# Eighteen-free reading of an interface

The starting design is an antibody Fv that sits against a helix and neighboring loops of a bacterial acylphosphatase, using both its heavy and light chains. Every structure and outcome described here is a computed prediction, plausible but untested by experiment.

Target sequence: MALGTRNYNVSGQVQGVGYRWFVMRRAHALGIVGWVRNRRDGTVEVWAEGEETVLDELEKELREGPPGASVRELHGGSVNSSGTHTDFIVRY

Starting design: VH: QITLKESGPTLVKPTQTLTLTCTVSGFSVTDFYVHWIRQPPGKALEWLGVIEPNDDKYYNAAFMSRLTITKDNSKNQVVLTMNNMDPVDTATYYCARRLDAYGSLLYWGQGTLVTVSS VL: DIQMTQSPSSLSASVGDRVTITCKASQDIEDLVAWYQQKPGKAPKLLIYDASTRATGVPDRFSGSGYGTDFTFTISSLQPEDIATYFCQQSYTDVYTFGQGTKLEIK

A model of the two together, with the target as the first chain:
Amino acid sequence: MALGTRNYNVSGQVQGVGYRWFVMRRAHALGIVGWVRNRRDGTVEVWAEGEETVLDELEKELREGPPGASVRELHGGSVNSSGTHTDFIVRY
Amino acid sequence: QITLKESGPTLVKPTQTLTLTCTVSGFSVTDFYVHWIRQPPGKALEWLGVIEPNDDKYYNAAFMSRLTITKDNSKNQVVLTMNNMDPVDTATYYCARRLDAYGSLLYWGQGTLVTVSS
Amino acid sequence: DIQMTQSPSSLSASVGDRVTITCKASQDIEDLVAWYQQKPGKAPKLLIYDASTRATGVPDRFSGSGYGTDFTFTISSLQPEDIATYFCQQSYTDVYTFGQGTKLEIK
Repeated sequence: MALGTRNYNVSGQVQGVGYRWFVMRRAHALGIVGWVRNRRDGTVEVWAEGEETVLDELEKELREGPPGASVRELHGGSVNSSGTHTDFIVRY
Repeated sequence: QITLKESGPTLVKPTQTLTLTCTVSGFSVTDFYVHWIRQPPGKALEWLGVIEPNDDKYYNAAFMSRLTITKDNSKNQVVLTMNNMDPVDTATYYCARRLDAYGSLLYWGQGTLVTVSS
Repeated sequence: DIQMTQSPSSLSASVGDRVTITCKASQDIEDLVAWYQQKPGKAPKLLIYDASTRATGVPDRFSGSGYGTDFTFTISSLQPEDIATYFCQQSYTDVYTFGQGTKLEIK
């Protein structure tokens, strides 16, 4: 089982449209731990830890977003980090 | 024990500004969202807005031109300000906190009736 | 904003009856629906969240179902203490919306 850590920054119309809750629900369904937060520059940042194939699935969902969102770009990917997260939360 | 309590005036004249304070206990406003909801007598619940731990705010579009939600972290209080009150704004005003990350409002204050009349 | 259309607006039923209330969302909101009970003079009480999960301490006769746009709330055997107004609510976006409510009376 290949475990990984990913850090993404999502741009577009992604704040105020339920994007953070969408990410959290998807992460919970996939068994991913980490966090999601709004950034002051209007983007959403995601930190995700889990099995590499479910992280690939999360990435696909991040590009899609919920119906009210408009995702322009998704930046980032694999990072060197091993947090001891046990849940997926909204962070500030 | 988690509690929320609304306080402020019970009578406001038309055109005046309403200020209500939600005092919370059992959690910190730096950690959890606090919502405001109102209910005109005999009518439906109306969600007014929310303030997040980082002071981001979302408002019901119908009220956003005259509604402000702020907080005082040191007093563990959230403040609702609504300008230019009208008799149609007569309602019971509630503050509430979410159960969890999924947005359900488990913890409610008892509410305070605000009457707007001459 | 997401509209939540609740029906019926009022309902009269006998003790022991099965009661069904529905909400329709103006867009797909997955299962992010909550149901509240409100008795006269009281704050709303959360009964069901995530469309089908009962809140702690809520009797088994209360249930919910649905996904997408169509949601159902059921009282399997109506009790006298269930006289109340019931509301659905969506939390899919950062802006919440309540249904207009269903007033439930006992015959």

Numbering is sequential along each chain. Light D94 reaches the backbone of the target's G16–G18 loop and, like heavy E52, pairs with target R20. Light E30 and D31 face the helix arginines around target R25. Heavy Y33, E52, P53 and N54 gather around target Y92, while CDR-H3 lies against target W21, M24 and H28. Each design is built from and compared with the reference, the best design so far, which at first is this one.

## Design 1

Before I order heavy P53Y + light D94S, does it hurt binding? Yes, predicted binding suffers.

In the reference, heavy P53 rests on target Y92. Light D94 hydrogen-bonds to target W21 and the G16–G18 backbone, and forms a salt bridge with R20. Serine is shorter and uncharged, and tyrosine is much bulkier than proline. The variant has no reliable placement, and either substitution could be responsible.

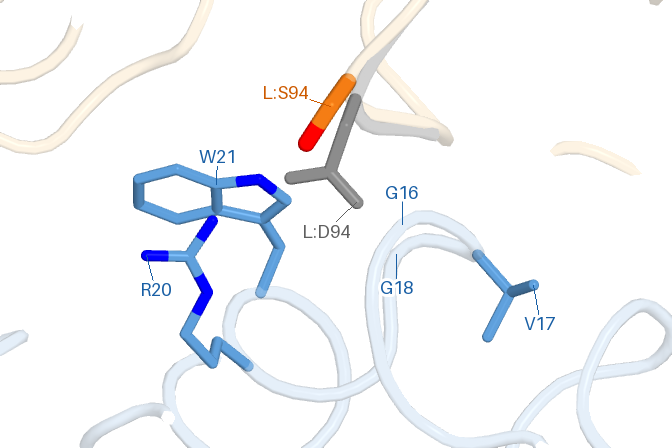
Light D94S laid onto the reference pose, with the old side chain gray, the new one orange and target G16, V17, G18, R20 and W21 blue. The close-ups each come from a single predicted structure, whose polar contacts are dashed; the text follows the consensus of the predictions, so the two can differ.

## Design 2

Is heavy E52D + heavy Y102F + light D94G worse at binding than the reference? Yes, it is predicted to be worse.

Aspartate shortens the heavy-chain acid that reaches target R20. Phenylalanine lacks the hydroxyl that probably makes heavy Y102's hydrogen bond to target H28, and glycine removes the light D94 side chain altogether. No dependable pose emerges to show which matters most.

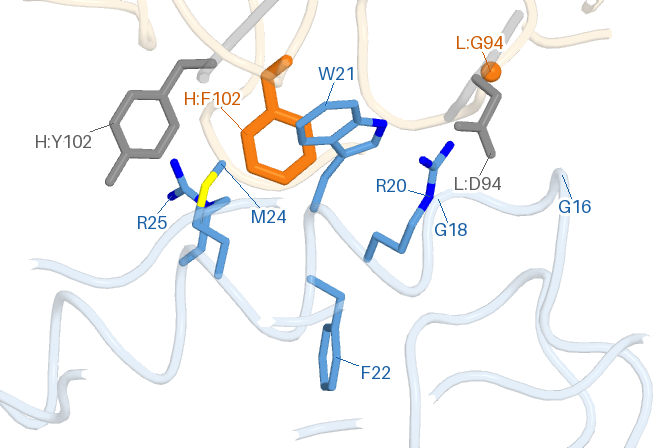
Light D94G + heavy Y102F laid onto the reference pose, near target G16, G18, R20, W21 and M24.

## Design 3

Would I regret ordering light D94S alone? Probably, since computed binding gets worse.

This isolates one substitution from design 1, and it is enough to leave the docking uncertain. Serine can hydrogen-bond, but it probably cannot replace a carboxylate that both engages the target's loop backbone and balances the charge of target R20.

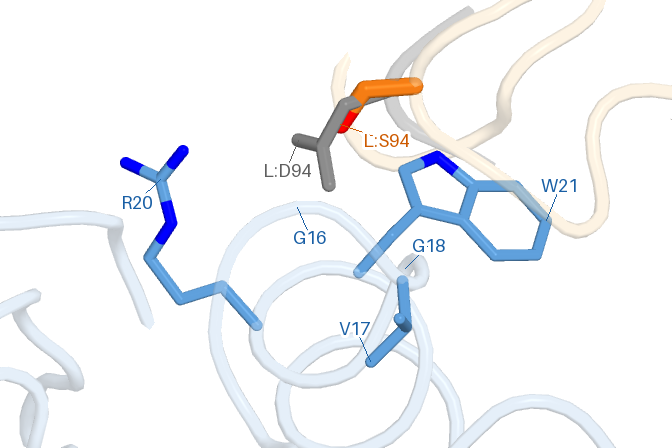
Light D94S beside target G16, V17, G18, R20 and W21.

## Design 4

Is light E30I worth synthesizing for tighter binding? No, it is expected to bind worse.

Light E30, in CDR-L1, forms salt bridges with target R25 and R26. Isoleucine offers these arginines only hydrocarbon. The variant cannot be placed with confidence, but lost charge pairing is a reasonable explanation.

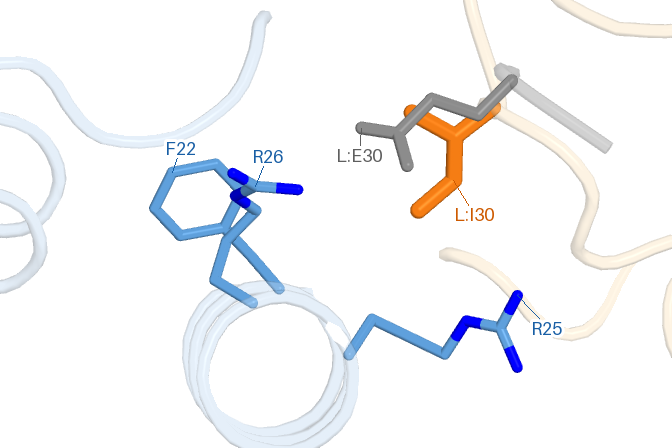
Light E30I beside target F22, R25 and R26.

## Design 5

Does heavy N54V + heavy R98P + light E30Q hurt binding? Yes, modelled binding suffers.

Heavy N54 touches target Y92 in the reference, and heavy R98 lies against target W21. Proline removes that long side chain and constrains the base of CDR-H3, while glutamine keeps the shape of light E30 without its charge. With no settled pose, the effects cannot be separated.

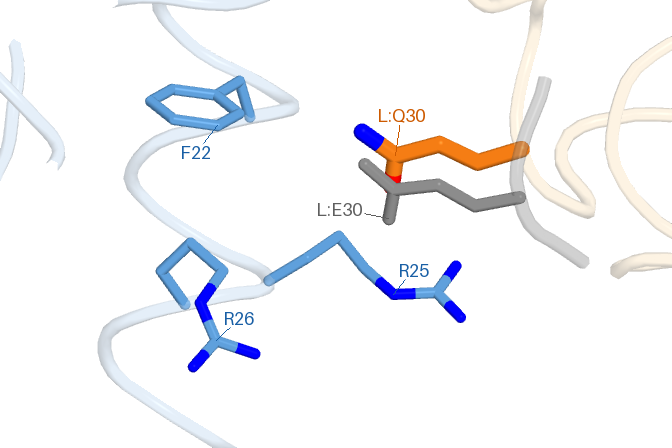
Light E30Q beside target F22, R25 and R26.

## Design 6

Does heavy D56T + light D28M + light D94A bind less well than the reference? Yes, the prediction is weaker binding.

Heavy D56 only grazes target N38, as light D28 does target P67. Light D94 is far more engaged, so trimming it to a methyl group is the leading suspect, although the variant's own contacts are unresolved.

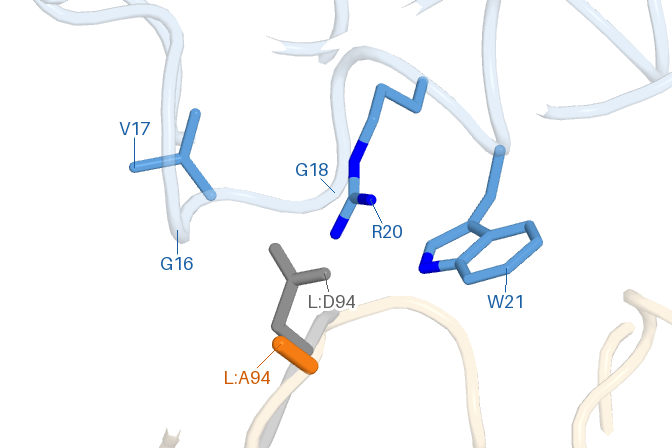
Light D94A laid onto the reference pose, near target G16–G18, R20 and W21.

## Design 7

Is heavy Y58R + light Y92R + light D94P an order I would regret? Probably, as predicted binding declines.

Heavy Y58 touches target G16 and hydrogen-bonds to N38, while light Y92 covers target P66 and P67. Adding arginines and removing an acid makes the binder more positive opposite an arginine-rich surface. Repulsion is plausible, but there is no trustworthy pose to confirm it.

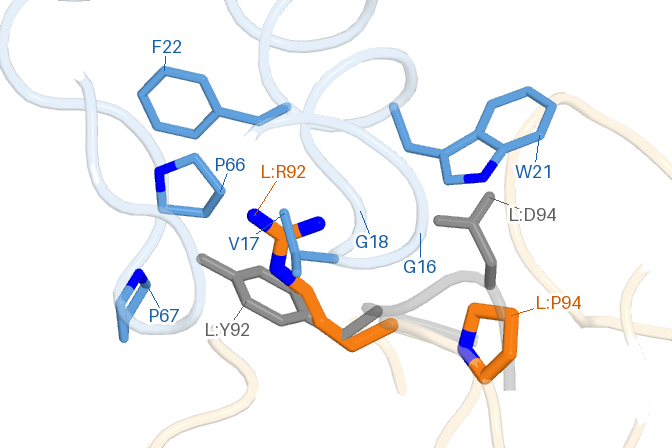
Light Y92R + light D94P laid onto the reference pose, near target G16–G18, W21, P66 and P67.

## Design 8

If I want tighter binding, is light T93A worth making? No, it is predicted to bind worse.

Light T93, in CDR-L3, leans on target V17. Alanine loses the branched side chain, and the binding arrangement becomes uncertain. Threonine may help seat CDR-L3 against the target loop.

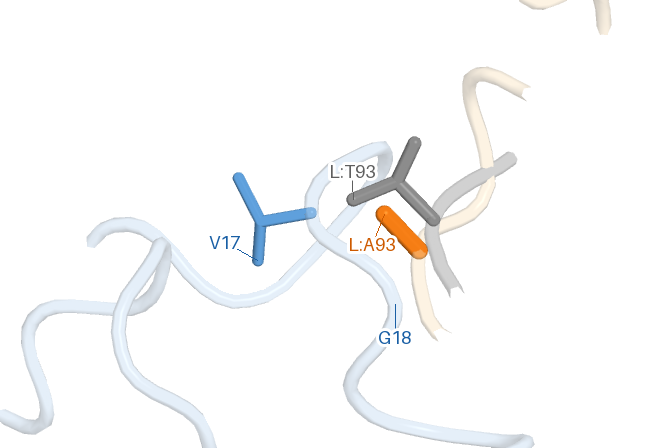
Light T93A beside target V17 and G18.

## Design 9

Before heavy E52Q + heavy Y102L goes on the order sheet, does it cost binding? Yes, computed binding weakens.

Glutamine cannot reproduce heavy E52's salt bridge to target R20. Leucine lacks the ring and hydroxyl that heavy Y102 presents to target M24 and H28. Either loss could matter, and the new contacts cannot be read reliably.

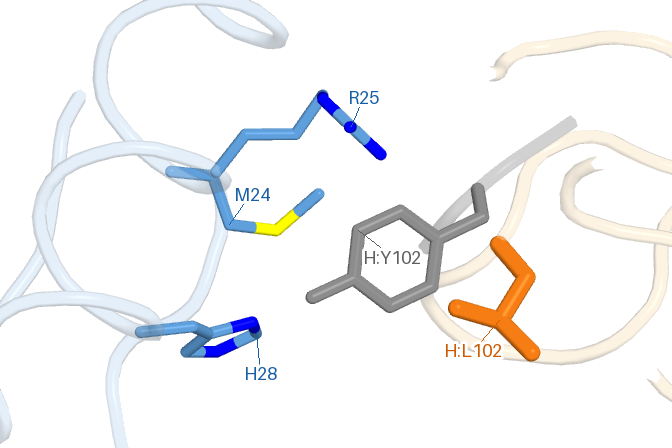
Heavy Y102L laid onto the reference pose, near target M24, R25 and H28.

## Design 10

Is heavy Y102M + light D28S + light D94I a poorer binder than the reference? Yes, it is modelled as poorer.

Methionine replaces the ring beside target H28, and serine alters a marginal contact with target P67. Isoleucine would put hydrocarbon against the target's polar loop backbone and R20. No clear pose results, but the outcome matches the other replacements of light D94.

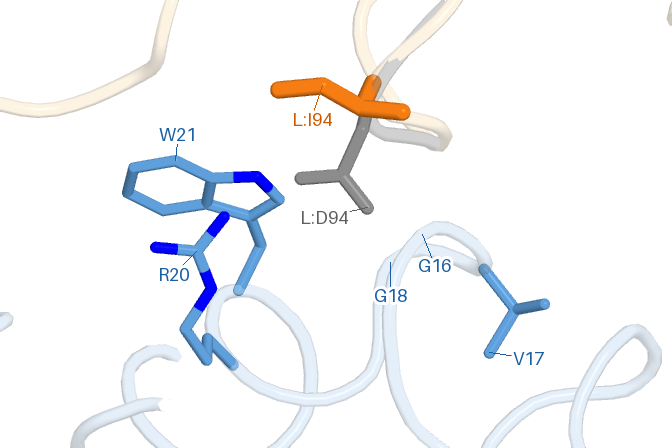
Light D94I laid onto the reference pose, near target G16–G18, R20 and W21.

## Design 11

Would I regret ordering heavy Y33P + light Y92F? No, predicted binding improves greatly, and this becomes the reference.

Heavy Y33, in CDR-H1, hydrogen-bonds to target R20 and Y92 and presses against W21 and Y92. Proline keeps only the packing against target Y92, which gains a hydrogen bond from heavy R98. Light F92 still covers target P66 and P67, so that contact needs no hydroxyl. The compact proline may let neighboring residues settle better, but neither substitution is tested alone.

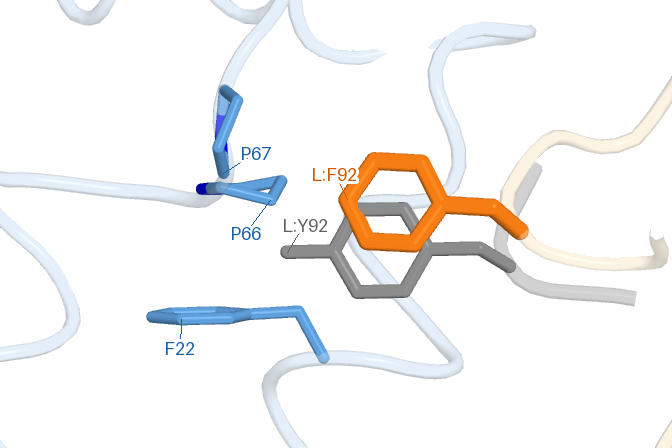
Light Y92F beside target F22, P66 and P67.

## Design 12

Is heavy P53V worth synthesizing to tighten binding? No, it is expected to bind far worse.

Heavy P53 meets target Y92 from CDR-H2. Valine is also small and nonpolar, yet the complex no longer has a convincing pose. This suggests that proline's ring and backbone constraint shape the loop for that contact.

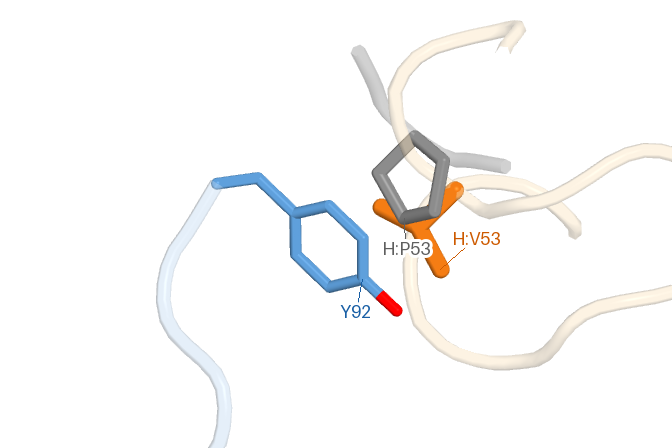
Heavy P53V beside target Y92.

## Design 13

Does heavy A101Y + heavy G103P + light D31N hurt binding? No, it is predicted to help, and all three substitutions enter the reference.

Where heavy A101 touches target M24, tyrosine reaches target D87 and I89 and hydrogen-bonds to D87. Heavy P103 rests on target W21, whereas glycine has no steady contact. In exchange, light N31 gives up the salt bridge and only brushes target R25. Heavy Y102 loses its contact with target M24 and its hydrogen bond to H28, and light D94 loses its bond to target W21. The new packing, perhaps with a stiffer CDR-H3, appears to outweigh these losses.

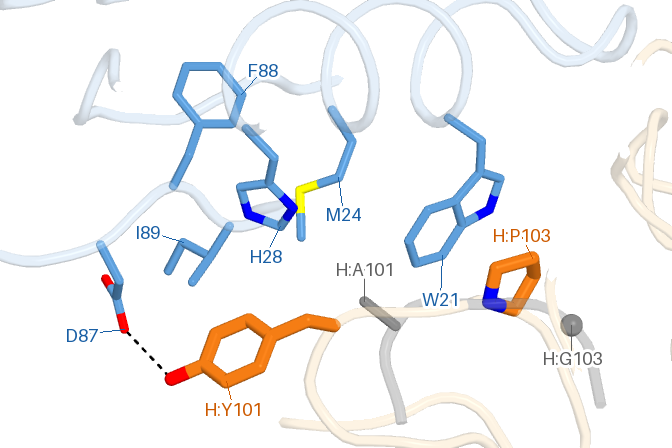
Heavy A101Y + heavy G103P among target W21, M24, H28, D87, F88 and I89.

## Design 14

Is heavy Y58R + light L32F worse at binding than the reference? Yes, it is computed to be worse.

Heavy R58 loses the tyrosine's contact with target G16 and finds no stable partner. Light F32 keeps target R25 and adds W21. Elsewhere, light E30 gains contact with target P67, and light F92 a backbone hydrogen bond to target G18. However, heavy Y101 leaves target I89 and light T93 leaves target V17, suggesting an unfavorable shift of the interface.

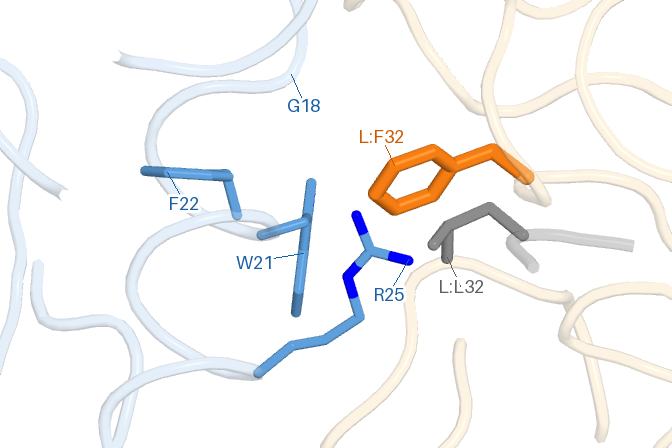
Light L32F beside target G18, W21, F22 and R25.

## Design 15

Is heavy P53M + light L32Y something I would regret ordering? Very likely, because predicted binding falls sharply.

Methionine replaces the rigid proline beside target Y92, and tyrosine adds bulk opposite target R25. The variant has no credible placement. Design 12 suggests that losing the proline could suffice, though crowding at light 32 may contribute.

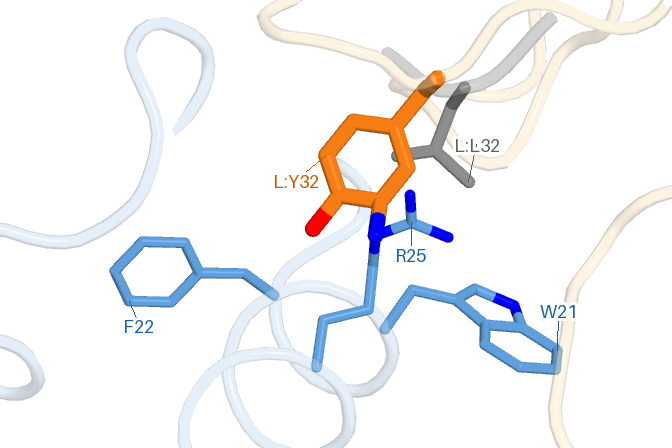
Light L32Y beside target W21, F22 and R25.

## Design 16

For tighter binding, should I make heavy Y101K + heavy P103M + light F92V? No, it is expected to bind worse.

Heavy K101 forms a salt bridge with target D87 but lacks the ring's packing against D87 and I89. Heavy M103 still meets target W21. Light V92 leaves target P66 and P67 and merely skims V17 and G18. The new charge pair apparently cannot repay the lost aromatic surface or loop rigidity.

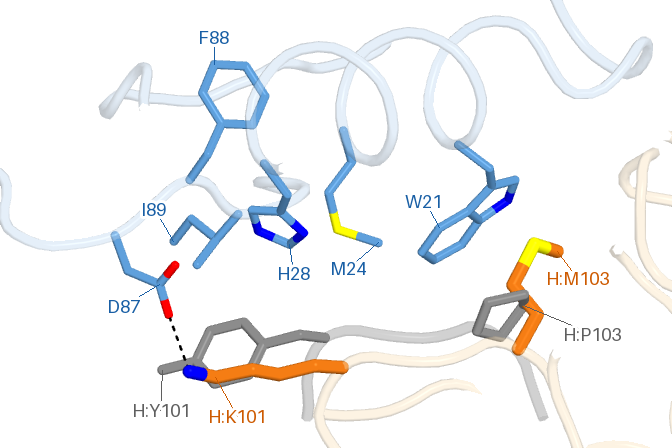
Heavy Y101K + heavy P103M among target W21, M24, H28, D87, F88 and I89.

## Design 17

Before I order heavy Y58W + heavy R98M + light E30F, does it harm binding? Yes, modelled binding suffers.

Heavy W58 stays on target G16, but heavy M98 loses the hydrogen bond to target Y92 and hardly reaches W21. Light F30 trades salt bridges with target R25 and R26 for contact with F22. Heavy N54 also parts from target Y92 and light F92 from target P67, while heavy Y101 loses its bond to target D87. Nonpolar side chains seem a poor exchange for these polar anchors.

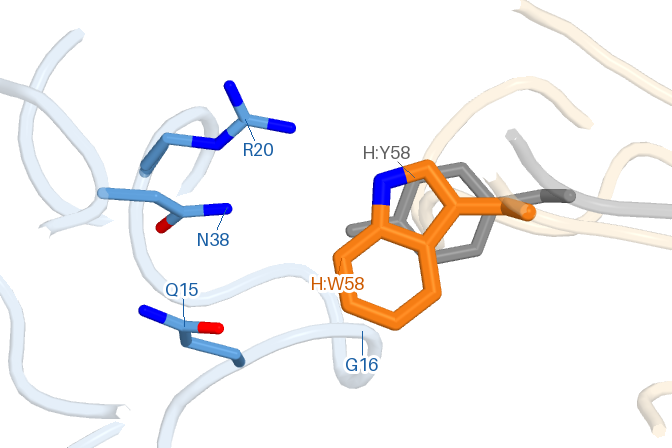
Heavy Y58W beside target Q15, G16, R20 and N38.

## Design 18

Is light L32V worse at binding than the reference? No, it is predicted to be better, and it becomes the reference.

Both leucine and valine lie against target R25, so that contact does not explain the gain. A smaller side chain may fit more comfortably, which agrees with the poorer designs carrying rings here, although those include other substitutions.

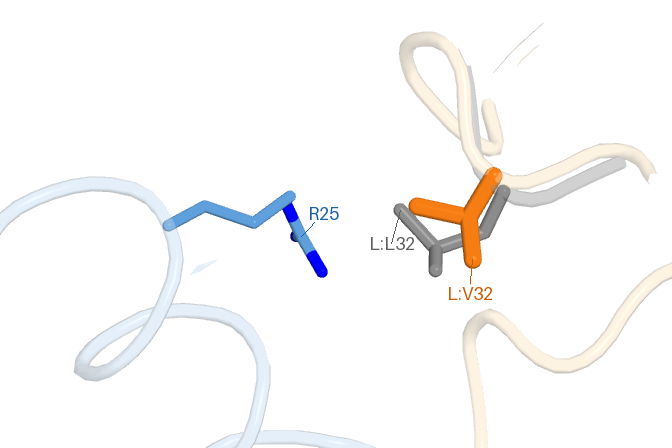
Light L32V beside target R25.

## What the target wants from a binder

Design 18 is the best overall and is predicted to bind far better than the start. It carries heavy Y33P + A101Y + G103P and light D31N + L32V + Y92F.

Final design: VH: QITLKESGPTLVKPTQTLTLTCTVSGFSVTDFPVHWIRQPPGKALEWLGVIEPNDDKYYNAAFMSRLTITKDNSKNQVVLTMNNMDPVDTATYYCARRLDYYPSLLYWGQGTLVTVSS VL: DIQMTQSPSSLSASVGDRVTITCKASQDIENVVAWYQQKPGKAPKLLIYDASTRATGVPDRFSGSGYGTDFTFTISSLQPEDIATYFCQQSFTDVYTFGQGTKLEIK

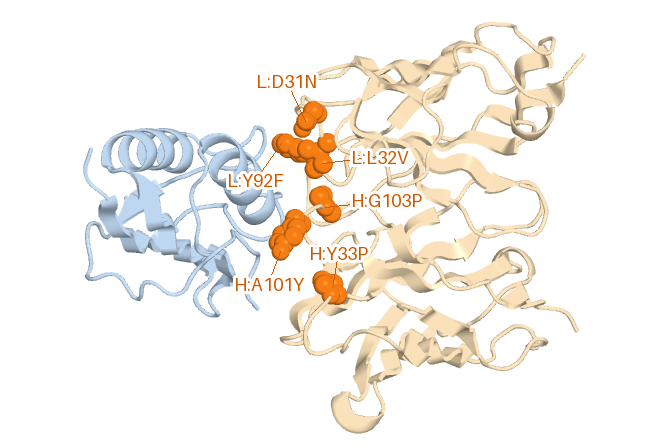
The whole final complex, with the target pale blue, the binder pale orange and the side chains that differ from the start as orange spheres.

The predictions favor acids facing the target's arginines: light D94 at R20 and the adjacent loop backbone, and light E30 at R25 and R26. Single substitutions support both, as well as light T93 against target V17. Heavy E52 also pairs with target R20, though it is never varied alone.

Around target Y92, they favor proline at heavy 53, accompanied in the best designs by heavy P33, N54 and a hydrogen-bonding R98. Compact side chains suit the helix, with light V32 at target R25 and heavy P103 at target W21. On evidence from combined substitutions, aromatic rings suit heavy 101 at target D87 and I89, heavy 58 at target G16, and light 92 at target P66 and P67.

The predictions argue against neutralizing light E30 or D94 and against replacing heavy P53. More tentatively, they disfavor large rings at light 32 and trading the interface's aromatic side chains for positively charged ones.